Engineer: The target is a beta-D-galactosidase from Mycoplasmatota, or possibly one domain of it, and the binder is a helical minibinder of 83 residues.

The target sequence is: MIFDKFTNMHKYKNISKEIETAYKWLKENDIKTFENGKHHITDKIWLLKKEVRPTDLKDLVCEMHYETIDIHLFSGVDELVVFAPQIDLSAKDIIKEYDKQSDTVLFKIKNKETVMNLTEDSFMLFMPFETHCPGINPNMEVITKYIIKIKVS

The starting binder is: SKEEEIIANVWVQMRPIIEANKTPDSDYNWVYKMVYIKIVKLAGAGLTEKEVYAKAAKAVYEIAAEERAYQKKSKAKDKKGRQ

Computed backbone of the complex, before any changes:
């Protein structure tokens, strides 16, 4: 996973050139003006803009993706995100089986590992199979999520 | 633990009920998440498996209805923004 200042995103182009493409696109487009939904950038890159009802830090439901990189951007308010080391999922941990349409599996973790604060000047990048629990904010009824998705295959 | 066993047993039974209440516009992941969290809280409050099941089955309907209402409100807001 990567947690860094937004202005440092260009430094990660050697991990995937699509990261640099997404960074340049984000500098040229005001995503706050976009409608909710999926927005095409390239054949491998799209933006998700969606309203999310936040959860509490004590109510962890985690996710991972199999085929995409996630880049989580500032939601207009501070958002807590839990990261955990890659785990082997067992049937007892799965809340919702992998859904190919959303490229998502939902599962529980036993312990909080790392709690990070996604702020105005930062981004969080999650590789495929990296456990993350985003959308934690105890003070808001709704937050707007901006997520860049990069297809890795 | 007994609590974990209650959660697991009730959750297995709630999954098909959630599917049966799914609508085209629902945020399916959110409904799964909220029902699961509800079961965890009920079991943690010391309720029996039978009591957790009864309350969870009711909660599926309430959470699914809340999701439908939320999506309907969100779509109305988007249409007004186009005027």

Where do they meet?

Analyst: The site combines target strands and loops. Binder helix 2 lies against the target's hydrophobic V61, I95 and L106 and its charged R53, D59 and K96, while helix 1 also reaches I95. Every structure and effect on binding discussed here is computed, not measured.

Engineer: Each design is compared with the parent sequence, the best so far. The first has two replacements, Y to M at position 36 and Q to H at position 71. Binder Y36, in helix 2, rests on target V61 and I95, while Q71, in helix 3, has no steady contact. Does the pair make a weaker binder?

Analyst: Yes, it is predicted to be far weaker, so the parent sequence stays. The binder has no reliable placement. Losing an aromatic ring from a hydrophobic patch is a plausible cause, but the two replacements cannot be judged separately.

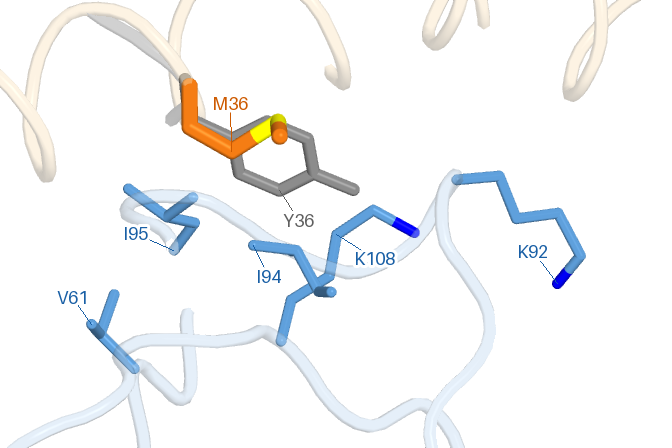
Y to M at position 36, old side chain gray and new orange, with target V61, K92, I94, I95 and K108 in blue. These views use one predicted model apiece and draw its polar contacts as dashes; only those that persist from model to model count as bonds in the text.

Engineer: Binder E67, in helix 3, has no consistent partner on the target. Is E to R at position 67 a gain or a loss for binding?

Analyst: A predicted loss, and it is not kept. The pose becomes uncertain. Target R53 is nearby, so repulsion between positive side chains may be responsible.

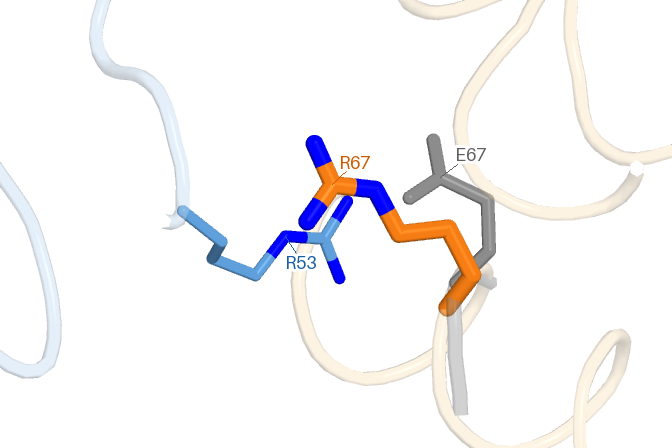
E to R at position 67, laid onto the parent's pose, with target R53.

Engineer: Binder S74, also in helix 3, makes no lasting contact. Does S to R at position 74 make the association less stable?

Analyst: No, modelled stability is about the same, and serine stays. The arginine only grazes target E51, probably too lightly for their opposite charges to matter.

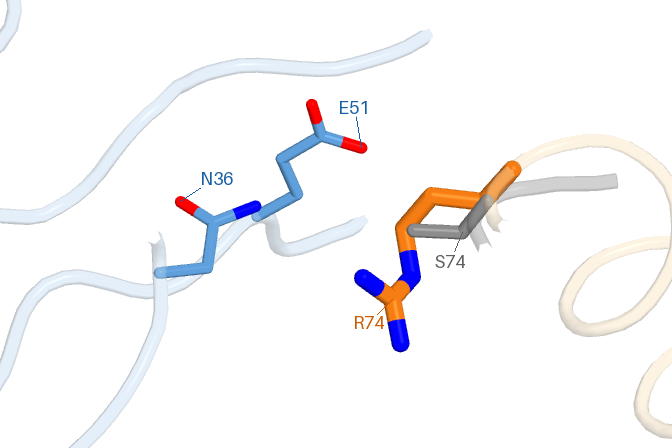
S to R at position 74, with target N36 and E51.

Engineer: In helix 2, binder K33 lies against target V61. If we introduce K to W at position 33, should we expect an improvement?

Analyst: No, expect a steep decline, so lysine remains. No dependable pose emerges. My inference is that a slender, flexible chain fits against this target loop where a rigid double ring cannot.

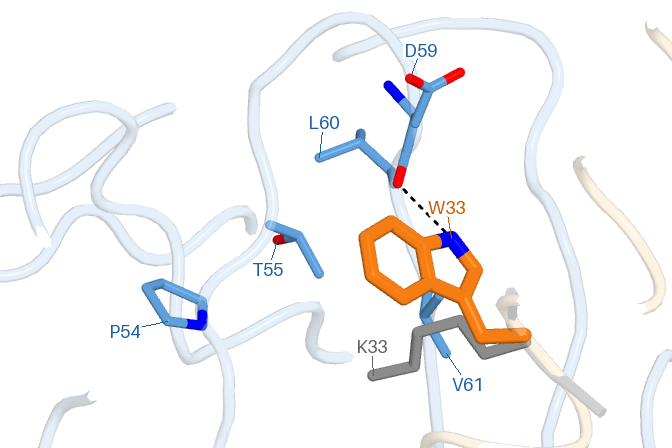
K to W at position 33, with target P54, T55, D59, L60 and V61.

Engineer: One turn along, binder I37 contacts target D59 and V61. Is I to W at position 37 an upgrade over the parent sequence?

Analyst: No, it is a predicted downgrade and is set aside. The binder's placement is unclear, but tryptophan may be too bulky to let the helix settle against the same loop.

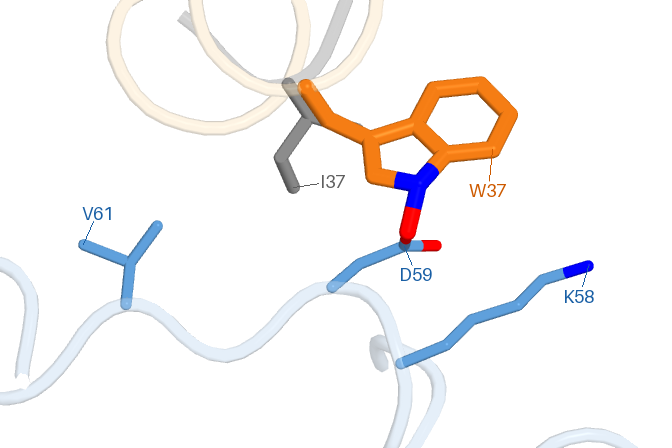
I to W at position 37, with target K58, D59 and V61.

Engineer: Back in helix 3, binder E67 lacks a steady contact. Does E to D at position 67 make a weaker binder?

Analyst: No, a stronger one by prediction, and this becomes the parent sequence. Binder D67 forms a salt bridge with target R53, and so does binder D27. Aspartate is one carbon shorter than glutamate and may hold the charge in a better place. A preference for a well-placed acid would also explain the decline with arginine here.

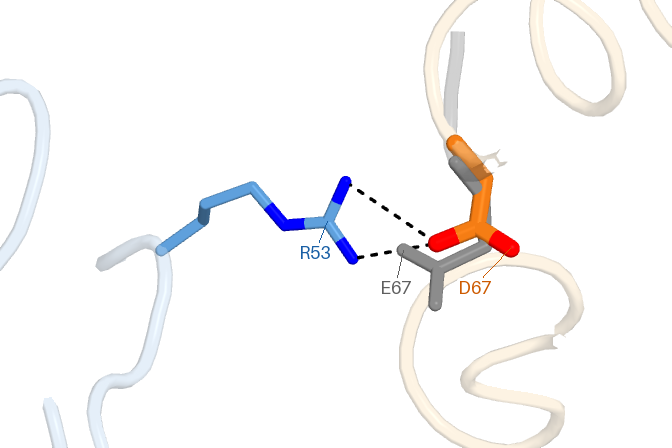
E to D at position 67, with target R53.

Engineer: Binder E4, early in helix 1, has no regular target contact. Is E to D at position 4 a gain or a loss?

Analyst: Seemingly neither; the prediction is a wash, and glutamate stays. D4 finds no steady partner either. Elsewhere, binder Y28 settles against target K96 and binder Y36 against target K108, without evident benefit.

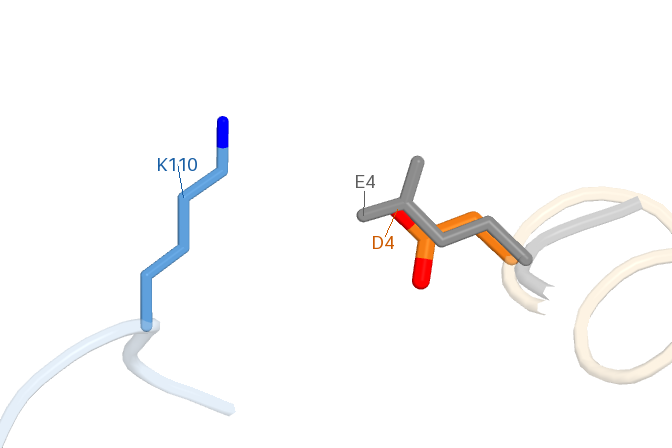
E to D at position 4, with target K110.

Engineer: Now take E to W at position 4 with D to H at position 78. Binder E4 is unengaged, and D78, in helix 3, just brushes target N36. Does the association become less stable?

Analyst: Yes, it is computed to be much less stable, and neither replacement is kept. With no trustworthy pose, contacts cannot explain why. Both remove a negative charge, and either or both could be responsible.

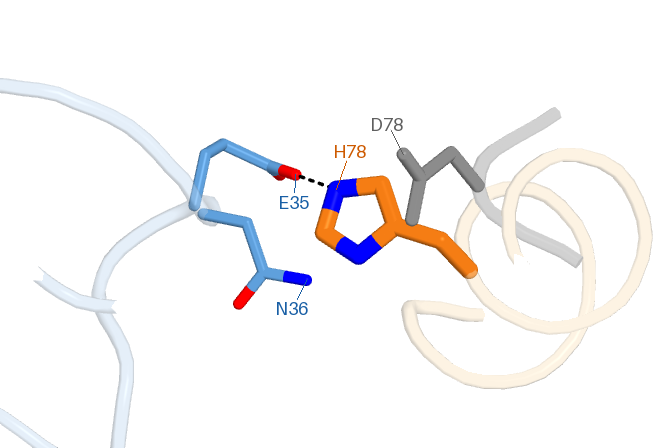
D to H at position 78, with target E35 and N36.

Engineer: Binder N29, in helix 2, hydrogen bonds to target K96 and rests on target L106. With N to D at position 29, should we expect the binder to improve?

Analyst: Yes, improvement is expected, and the replacement joins the parent sequence. D29 keeps the L106 contact and forms a salt bridge with K96. Aspartate has nearly the shape of asparagine, so it probably adds charge attraction without disturbing the fit.

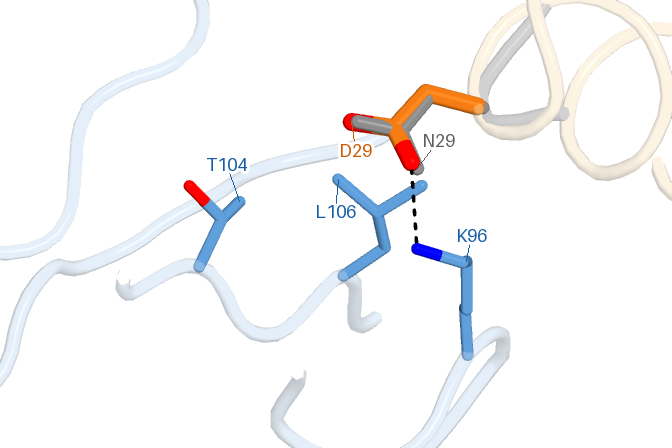
N to D at position 29, with target K96, T104 and L106.

Engineer: Binder W11, in helix 1, lies on target I95 and hydrogen bonds to its backbone. Is W to T at position 11 an upgrade?

Analyst: Yes, a large predicted upgrade, and it is carried forward. T11 only skims target I94 and I95, but other contacts appear: binder A8 with target K92, binder R15 with target E97, and binder Y36 with target V61. The tryptophan may act as a wedge, making contacts of its own while holding its neighbours away.

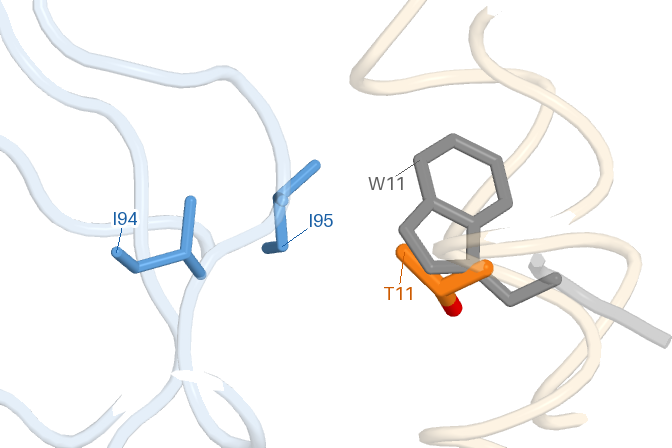
W to T at position 11, with target I94 and I95.

Engineer: Binder Q71, in helix 3, now lightly touches target R53. Does Q to M at position 71 weaken binding?

Analyst: No, predicted binding is essentially unchanged, so glutamine remains. Methionine meets R53 just as faintly, which suggests that it finds little surface to bury.

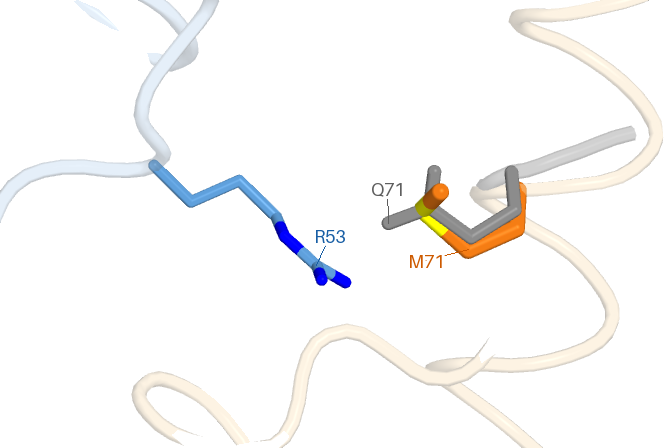
Q to M at position 71, with target R53.

Engineer: Binder D29 pairs with target K96 and sits against target L106. Is D to I at position 29 a gain or a loss?

Analyst: A loss, by prediction, and aspartate is retained. Isoleucine still contacts L106, but the salt bridge disappears, as does the contact between binder K33 and target L106. Since aspartate outranks both asparagine and isoleucine, negative charge seems to be what this position rewards.

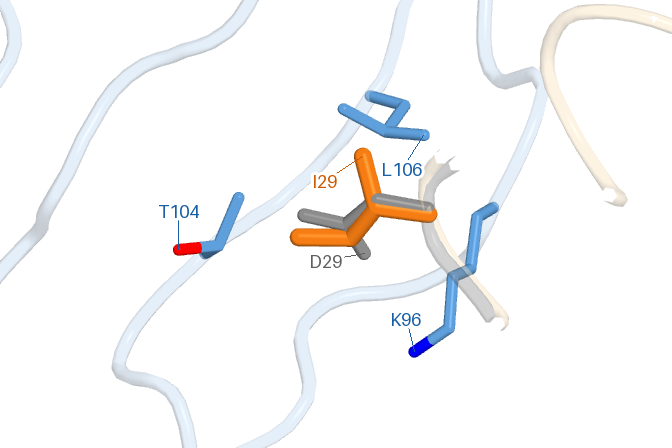
D to I at position 29, with target K96, T104 and L106.

Engineer: Binder R15, in helix 1, hydrogen bonds to the backbone of target I94 and lies against target E97, forming a salt bridge. Does R to V at position 15 make the association less stable?

Analyst: No, computed stability is about the same, though the parent sequence keeps arginine. Valine has no steady contact, so the contacts do not explain this result. Exposed polar interactions may barely repay the cost of displacing water.

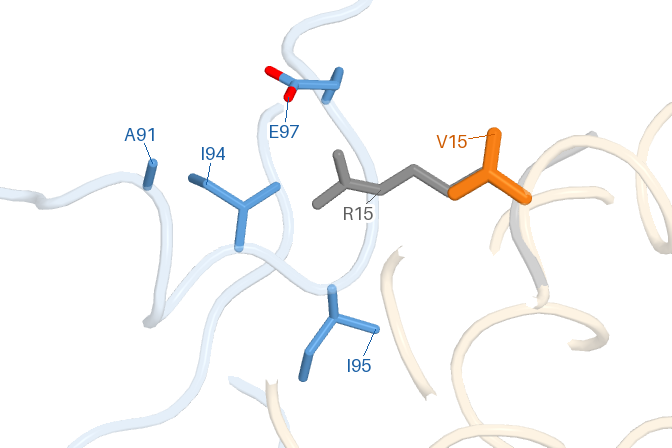
R to V at position 15, with target A91, I94, I95 and E97.

Engineer: Binder D27, in the loop before helix 2, has a salt bridge with target R53. If we introduce D to Q at position 27, should we expect an improvement?

Analyst: No, expect a decline, so D27 stays. Neutral glutamine has no lasting contact with the target. R53 apparently benefits from this acidic partner even with binder D67 present.

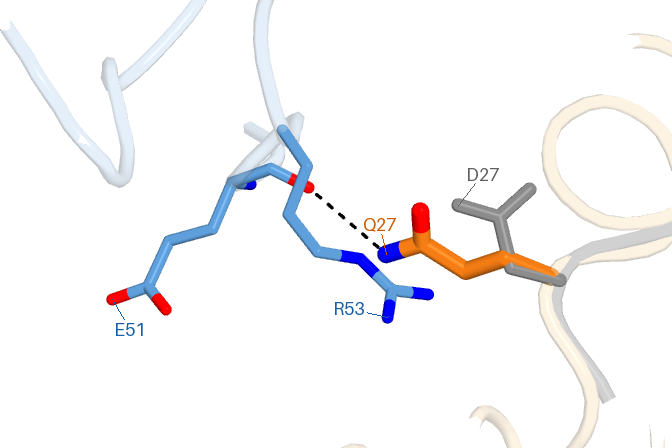
D to Q at position 27, with target E51 and R53.

Engineer: Consider Y to I at position 28 with K to R at position 77. Binder Y28, in helix 2, now only grazes target K96, and binder K77, in helix 3, has no steady partner. Is this design an upgrade?

Analyst: Yes, a predicted upgrade, and both replacements enter the parent sequence. I28 still grazes K96, while R77 forms a salt bridge with target E51 and binder R15 gains a hydrogen bond to the backbone of target I95. Arginine's longer reach and broad charged tip may help, but neither replacement appears alone, so the credit cannot be assigned.

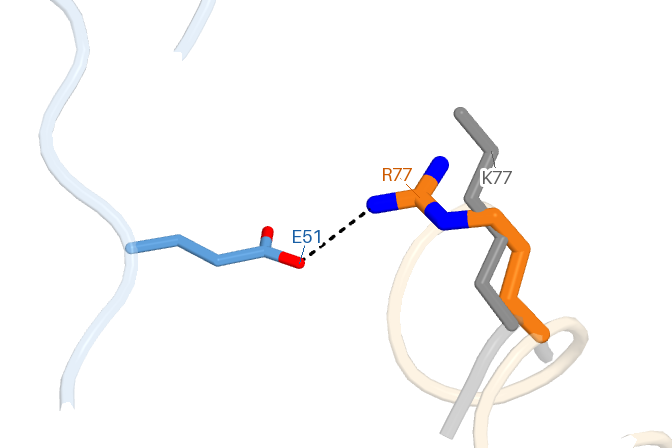
K to R at position 77, with target E51.

Engineer: Binder I7, in helix 1, has only a glancing contact with target K108. Does I to Q at position 7 make a weaker binder?

Analyst: No, modelled binding is about the same, and isoleucine stays. Glutamine hydrogen bonds to K108, but that bond may simply replace similar ones to water.

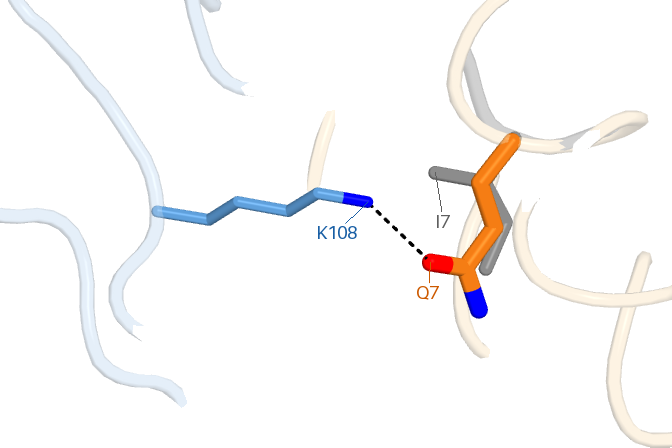
I to Q at position 7, with target K108.

Engineer: Which design ranks highest overall?

Analyst: The one carrying T11, I28, D29, D67 and R77. It is predicted to bind far better than the start, with a confidently modelled interface. Its sequence is: SKEEEIIANVTVQMRPIIEANKTPDSDIDWVYKMVYIKIVKLAGAGLTEKEVYAKAAKAVYEIAAEDRAYQKKSKARDKKGRQ

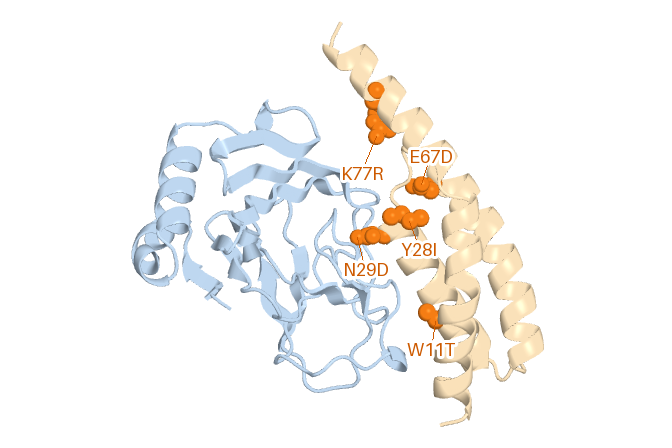
The whole final complex, with the target pale blue, the binder pale orange and side chains that differ from the start as orange spheres.

Engineer: What does this target want from a binder?

Analyst: The predictions favor well-placed acids facing its basic residues: aspartates at binder positions 27 and 67 for target R53, and at 29 for target K96. They also favor a small side chain, threonine, at position 11 beside target I95.

Helix 2 supplies much of the packing. Binder W30 meets target R53, while binder Y32, K33, Y36 and I37 cover the surface around target D59, V61, I95 and L106. Lysine at 33 and isoleucine at 37 are worth keeping, as is tyrosine at 36, though its evidence comes from a paired replacement. On helix 3, binder Y70 and R77 engage target E51, and binder R82 pairs with target E35. R77 is favored together with I28, while Y70 and R82 are supported only by their modelled contacts.

The predictions argue against tryptophan at 11, 33 or 37, arginine at 67, and removing the charge at 27 or 29. They are largely indifferent to the single replacements at 4, 7, 15, 71 and 74, so gaining or losing a polar contact does not by itself imply a change in predicted binding.